# Swapping residues in a nanobody against an HPt domain-containing protein

The target was an HPt domain-containing protein from unclassified Bacteroidota.

Target sequence: METETKHINLSYLSQISGGSKDFELEMMQMFIDQIPDAITNLGIAVDSKDWDRVRAISHKAKSSVGIFGMNEIKDNLFFIEKNAKELSNLDEIKTVFDKTKKLIDEAMEELKNQINS

Starting nanobody, numbered sequentially along the chain: QVQLQESGGGLVQPGGSLRLSCAASGDVYSINLVGWYRQSPGKQRELVATIARNGGTLHVYSVKGRFTISRENAKNAWYLQMNSLKPEDTGVYYCHAVLRSKRHSWGQGTQVTVSS

Here is the predicted structure of the unmutated complex.
């Protein structure tokens, strides 16, 4: 594979941070620190078929990834949230979650590279 | 211009709870991001939690699971629910807004004291 996947867009973060680079970096670090537990807990909820918990976790994570312009990840979390709420397409939720976890891992590496550059 | 007014601080025992409120007035539609900061005795002001216009929330690790930032759009109000309070949480808590104009607005702060 010749190209890396690009999952983040920092334009919204720049807009809402008031132009402070240090503030932007702090928000990136807060996301990196908070998202691993959220994704672990979402996976547990999916595996145990706790659809109310799946809905709640995916809802919160969906908004947080939106800060960093993670559009594909956001759409996948919306799919998980909506179908857990509606109790529809339940057999697809695990597949979408597994894909989304991989994308989030890649997006976190992109954020870490921004912080360390 | 936006004006921010905090309320809900006070004295509480370890393990207790408080809910801080931040009411905004003025050009409230220009607010892109609201955050809660705290300043402990002898320390610099530090970000605790933030909520963006899109509803996304971020919390610092030290308050994970204990504090929750939220918004009530109908009242132009933001909240910090603080549970399982520890003496280390003692400090002045400030409401902060980042505006579309890139200006920052601060409240005057509310004291939180966690002591037996």
């Amino acid at each position: 594979m010749e190209t890396e996947t690009k999952h983040i867009n920092l334009s919204y973060l720049s807009q809402i941070s008031g132009g402070s680079k240090d503030f932007e970096l702090e928000m990136m670090q807060m996301f990196i620190d908070q998202i691993p537990d959220a994704i672990t807990n979402l996976g547990i909820a999916v595996d145990s078929k706790d659809w109310d918990r799946v809905r709640a976790i995916s809802h919160k994570a969906k908004s947080s990834v939106g800060i960093f312009g993670m559009n594909e990840i956001k759409d996948n979390l919306f799919f998980i949230e909506k179908n857990a709420k509606e109790l529809s397409n339940l057999d697809e939720i695990k597949t979408v979650f597994d894909k989304t976890k991989k994308l989030i891992d890649e997006a976190m590496e992109e954020l870490k590279n921004q912080i360390n550059s | 211009q936006v004006q921010l007014q905090e309320s809900g601080g006070g004295l509480v025992q370890p393990g207790g709870s408080l809910r801080l409120s931040c009411a905004a007035s003025g050009d409230v539609y220009s607010i892109n991001l609201v955050g809660w900061y705290r300043q402990s005795p002898g320390k610099q002001r530090e970000l605790v939690a933030t909520i963006a216009r899109n509803g996304g929330t971020l919390h610092v690790y030290s308050v994970k699971g204990r504090f929750t930032i939220s918004r009530e759009n109908a009242k132009n109000a933001w909240y910090l629910q603080m549970n399982s309070l520890k003496p280390e949480d003692t400090g002045v808590y400030y409401c902060h807004a980042v505006l579309r104009s890139k200006r920052h607005s601060w409240g005057q702060g509310t004291q939180v004291t966690v002591s037996s």

Every structure and binding effect here came from computation, and none was measured.

## Step 1: H104S

With H104S, predicted binding improved. In CDR3, H104 had only grazed target S17 and G18, and the smaller serine made no lasting contact. Elsewhere, binder K64 gained packing against target D37, while binder H96 left target F23. These shifts did not clearly explain the gain, but the variant became the current lead.

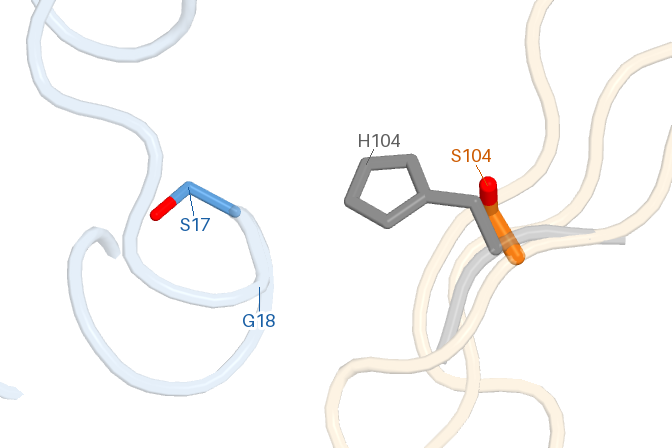
H104S near target S17 and G18, with the old side chain gray, the new one orange and target residues blue. The close-ups each come from a single predicted structure, whose polar contacts are dashed; a bond that most other predictions lack is treated as absent in the text.

## Step 2: G56S

The G56S variant was predicted to engage the target far less strongly than the current lead did. G56 in CDR2 had sat just within reach of target S63, S64 and I67. The variant could not be placed reliably, so I could only infer that this spot needed glycine's small size or backbone freedom.

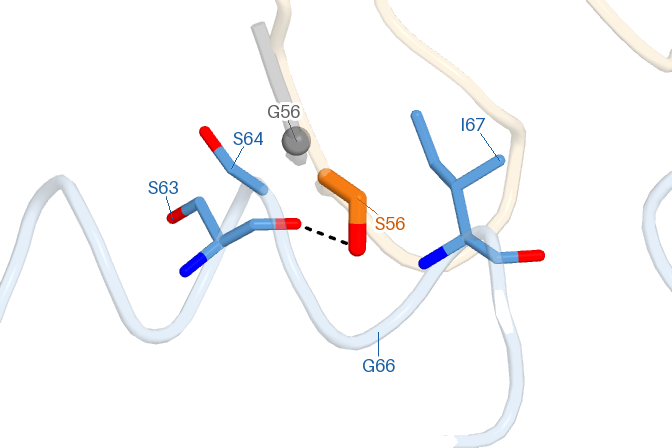
G56S beside target S63, S64, G66 and I67.

## Step 3: H59Y+K102G

H59Y+K102G likely favored complex formation, according to the prediction, and both swaps were carried forward. In CDR2, Y59 kept the histidine's backbone hydrogen bond to target Q34. In CDR3, K102 had rested against target G18, which glycine hardly reached. Binder K64 moved its packing from target D37 to Q34. Neither swap could be credited separately.

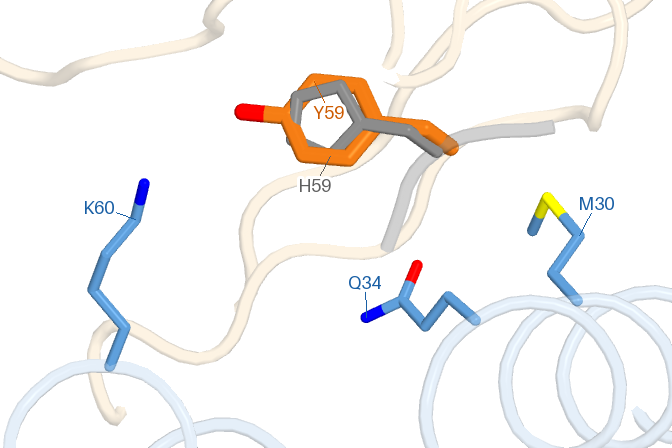
H59Y with target M30, Q34 and K60.

## Step 4: N54D+Y59H

My guess from the modelling was that N54D+Y59H greatly weakened binding. N54 in CDR2 had packed against target Y12, made a backbone hydrogen bond to it, and bonded to the backbone of target S63. Y59H restored the starting histidine beside target Q34. No dependable binding geometry emerged, and this step alone could not divide the blame.

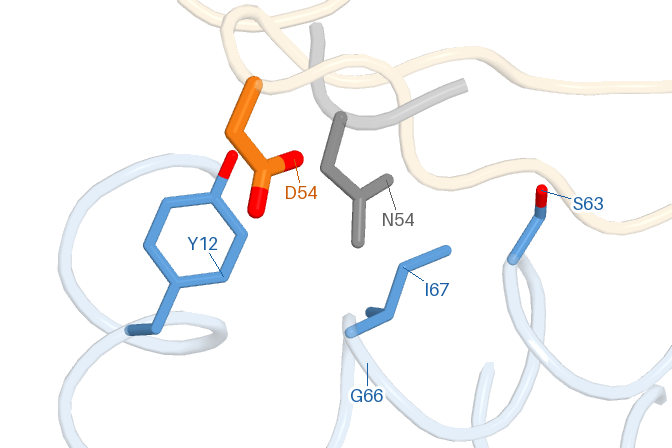
N54D among target Y12, S63, G66 and I67.

## Step 5: T50V

Predicted affinity after T50V stood above that of the current lead, so the swap joined H104S+H59Y+K102G. Both residues at this CDR2 position lay against target F23. Valine has threonine's shape with a methyl in place of the hydroxyl, which probably suited the nonpolar ring better.

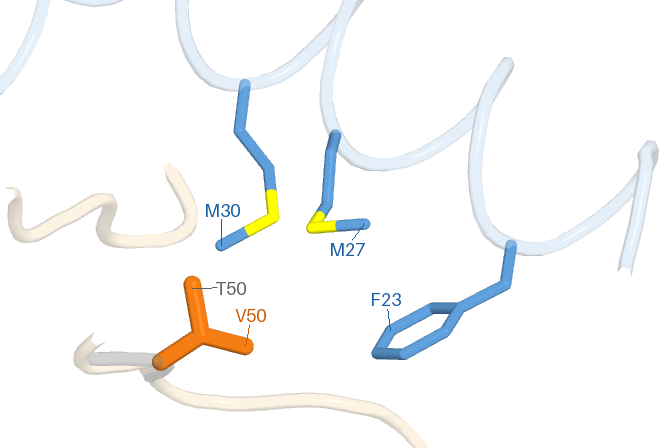
T50V facing target F23, M27 and M30.

## Step 6: G56L

Here was the call for G56L: computed binding was sharply down. Glycine's light touch on target S63, S64 and I67 gave way to a complex with no trustworthy arrangement. Polar serine and greasy leucine had now both failed, suggesting a problem of space or backbone shape.

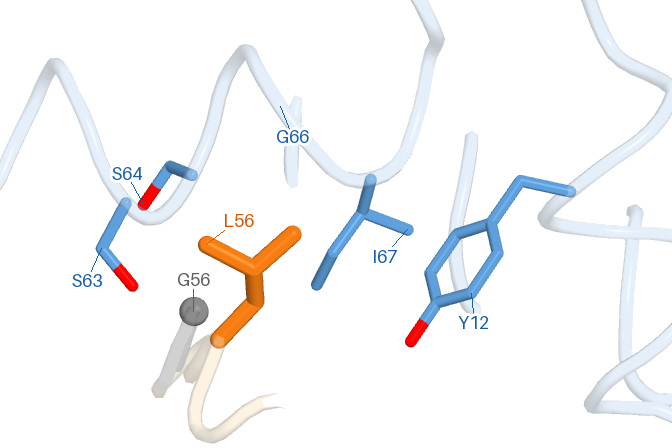
G56L near target Y12, S63, S64, G66 and I67.

## Step 7: N54W

With N54W, modelled binding weakened greatly. Tryptophan spread over target Y12, S63, G66 and I67 and still bonded to the S63 backbone, but the backbone hydrogen bond to Y12 disappeared. Binder L47 and V50 also came off target F23, with V50 meeting target M27 instead. The bulky ring may have shifted how the nanobody sat.

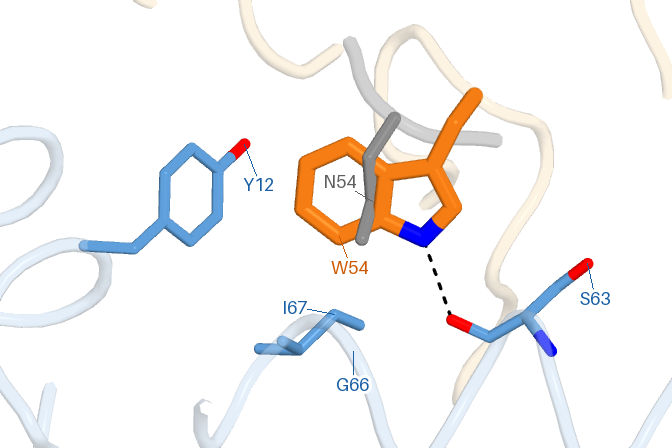
N54W against target Y12, S63, G66 and I67.

## Step 8: L33S

The L33S variant was expected to engage the target about as strongly as the current lead did, and was not kept. L33 in CDR1 had touched target I16, F23 and M27. Serine retained only I16 but added a hydrogen bond to its backbone.

Binder V50 picked up target M27 and binder A52 reached target Y12 and I16, while binder V60 lost target M30. The new contacts plausibly offset the missing leucine.

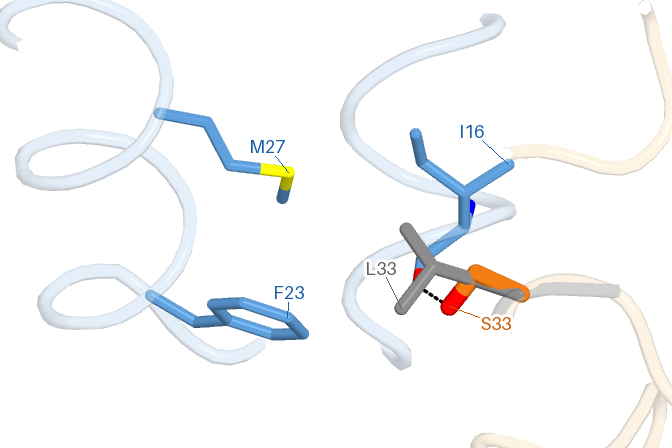
L33S with target I16, F23 and M27.

## Step 9: R53G+L58A

R53G+L58A likely disfavored complex formation, by a large predicted margin, and yielded no reliable placement. In CDR2, R53 had merely brushed target Y12, whereas L58 had nestled among target M27, M30, F31, I67 and F68. I suspected that alanine left this hydrophobic patch unfilled, although a loop loosened by glycine could also have contributed.

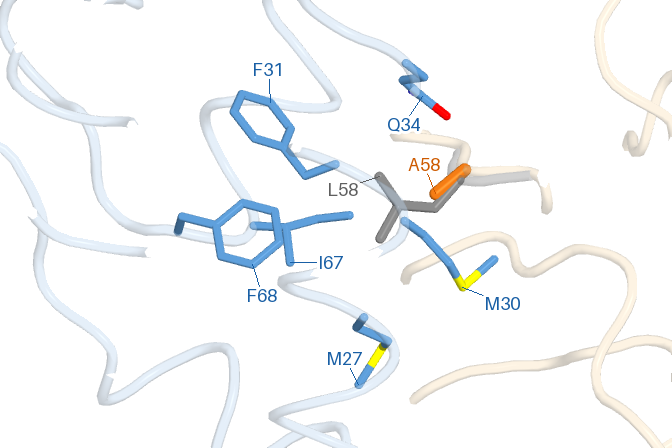
L58A, laid onto the earlier design's pose, with target M27, M30, F31, Q34, I67 and F68.

## Step 10: T57V

My reading of the prediction was that T57V left binding about unchanged, and the current lead kept threonine. Both residues at this CDR2 position bonded to target Q34 and S64 through their own backbone, which probably explained why the hydroxyl was dispensable.

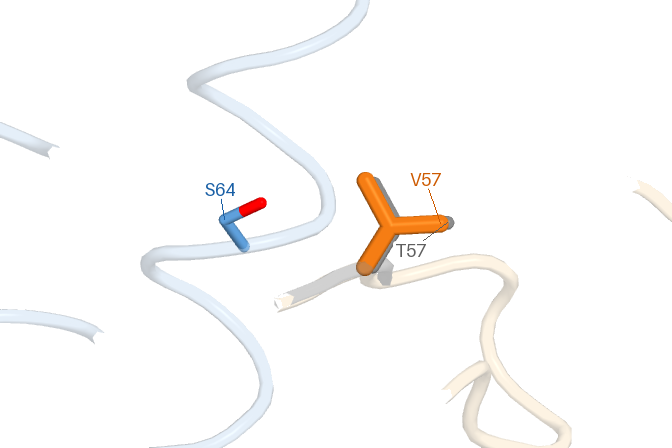
T57V next to target S64.

## Step 11: G56E

Computed affinity after G56E stood far below that of the current lead. Glutamate reached further than glycine, hydrogen bonding to target Y12 and lying against Y12, G66 and I67. However, binder N54 lost its bond to the target S63 backbone, binder V50 left target F23, and binder A52 traded target I67 for Y12 and I16. Making room for the side chain apparently cost more than its contacts returned.

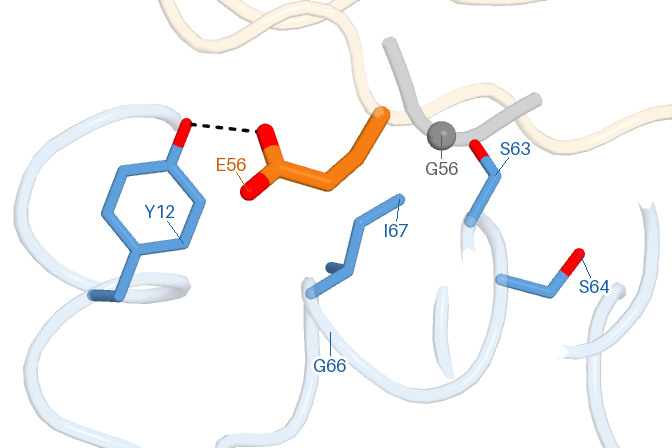
G56E among target Y12, S63, S64, G66 and I67.

## Step 12: A52I

The call for A52I was that predicted binding fell steeply. A52 in CDR2 had rested on target I67, and isoleucine added Y12 and I16. Meanwhile, binder N54 lost both its packing and its backbone bond with target Y12, and binder L33 lost target M27. The branched side chain seemed to crowd out its neighbors.

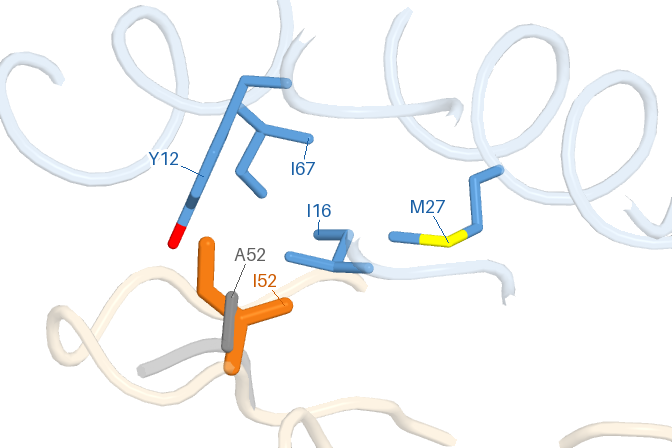
A52I with target Y12, I16, M27 and I67.

## Step 13: Y59E

With Y59E, expected binding weakened. The backbone hydrogen bond to target Q34 survived, and binder R53 gained one to target Y12, but binder N54 lost its bond to the target S63 backbone. Replacing the ring with a flexible, charged side chain may have disturbed CDR2 indirectly.

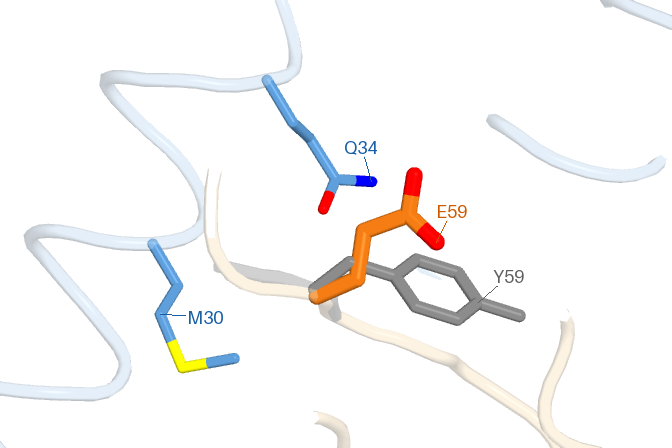
Y59E beside target M30 and Q34.

## Step 14: L58F

The L58F variant was modelled as engaging the target far less strongly than the current lead did. Phenylalanine kept all of leucine's hydrophobic partners and added target S64. Yet binder N54 came away from target Y12 and binder L33 from target M27, as with A52I. The ring was probably too large to fit without displacing other contacts.

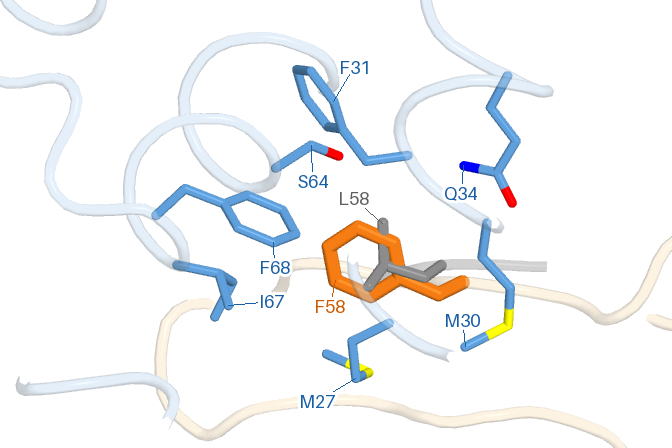
L58F among target M27, M30, F31, Q34, S64, I67 and F68.

## Step 15: N54D

N54D alone likely disfavored complex formation, and the computed loss was large. Aspartate made a hydrogen bond to target Y12 but lost asparagine's packing and backbone bond there, along with the bond to the target S63 backbone. Binder N32, A52 and V60 also lost target I16, I67 and M30, respectively.

Unlike asparagine, a charged aspartate side chain cannot donate a hydrogen bond to a backbone carbonyl, which may have been part of the trouble. This swap could have been enough to explain step 4.

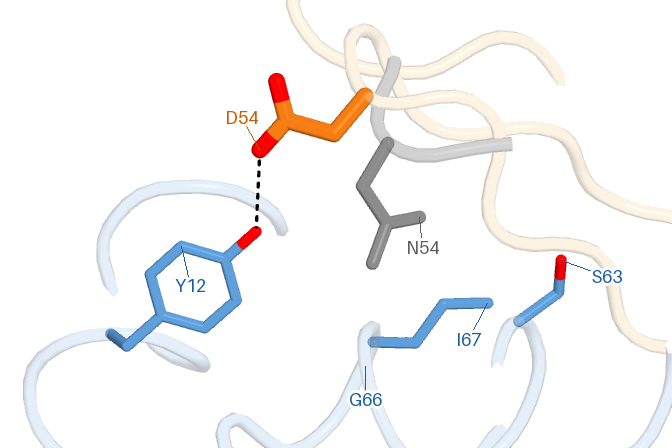
N54D beside target Y12, S63, G66 and I67.

## Step 16: G56D

My guess, given the prediction, was that G56D weakened binding severely. Aspartate pressed on target S63 and I67, which glycine had only skimmed. The backbone bond from binder T57 switched from target S64 to S63, binder N54 lost its own bond to S63, and binder A52 left target I67. As with glutamate, the added side chain appeared to rearrange the loop's contacts.

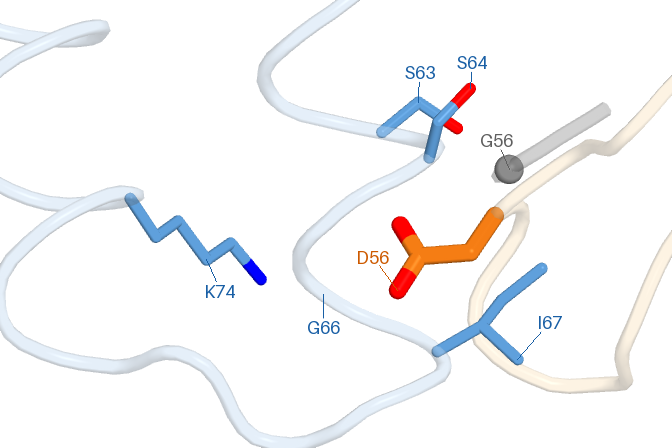
G56D near target S63, S64, G66, I67 and K74.

## Step 17: Y59G

Modelled affinity after Y59G stood below that of the current lead. Glycine preserved the backbone bond to target Q34, and binder V50 and K64 gained packing on target M30 and D37, respectively. As with Y59E, though, binder N54 lost its bond to target S63, suggesting that tyrosine helped hold CDR2 in shape.

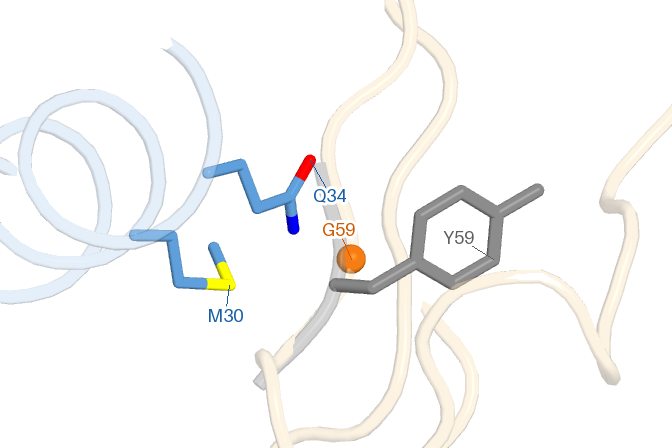
Y59G beside target M30 and Q34.

## Step 18: L33Y+L58I

Here was the call for L33Y+L58I: predicted binding was far down, with no credible docked arrangement. Both leucines had contacted the target's hydrophobic face, sharing M27. Tyrosine added bulk and a hydroxyl, while isoleucine moved the branch point closer to the backbone. Either could have spoiled the fit, and neither was tried alone.

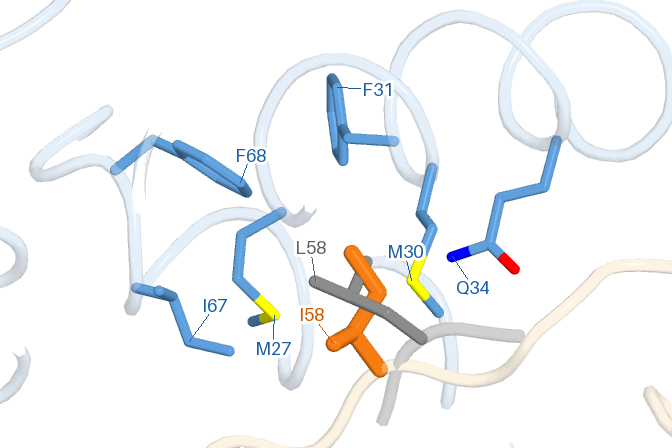
L58I with target M27, M30, F31, Q34, I67 and F68.

## The final design and what this target wants

The best design carried T50V+H59Y+K102G+H104S. It was predicted to bind far better than the starting nanobody, with a confidently modelled interface.

Final sequence: QVQLQESGGGLVQPGGSLRLSCAASGDVYSINLVGWYRQSPGKQRELVAVIARNGGTLYVYSVKGRFTISRENAKNAWYLQMNSLKPEDTGVYYCHAVLRSGRSSWGQGTQVTVSS

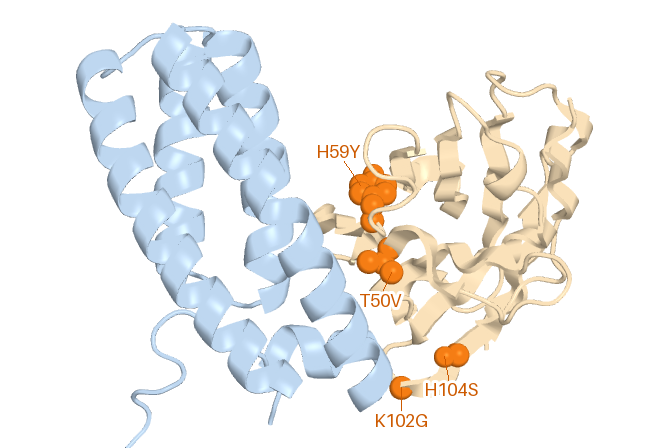
The whole final complex, with the target pale blue, the binder pale orange and side chains that differ from the start as orange spheres.

The predictions favored moderately sized nonpolar side chains against the target's helices: binder L58 among target M27, M30, F31, I67 and F68, and binder V50 on target F23. Framework L47 and V60 extended that packing, and binder K64 formed a salt bridge with target D37, though these framework positions were never varied.

In CDR2, they favored a small A52, glycine at 56, and N54 bonded to both target Y12 and S63. Binder positions 57 and 59 made their bonds through the backbone: 57 accepted threonine or valine, while 59 preferred tyrosine to glutamate or glycine. Outside that loop, binder position 33 tolerated serine, and 104 did better with serine than with histidine.

They argued against adding a side chain at binder position 56, enlarging 52, 54 or 58, or putting aspartate at 54. Larger residues often touched more of the target yet fared worse, so the favored approach was to preserve the close fit and hydrogen bonds of CDR2.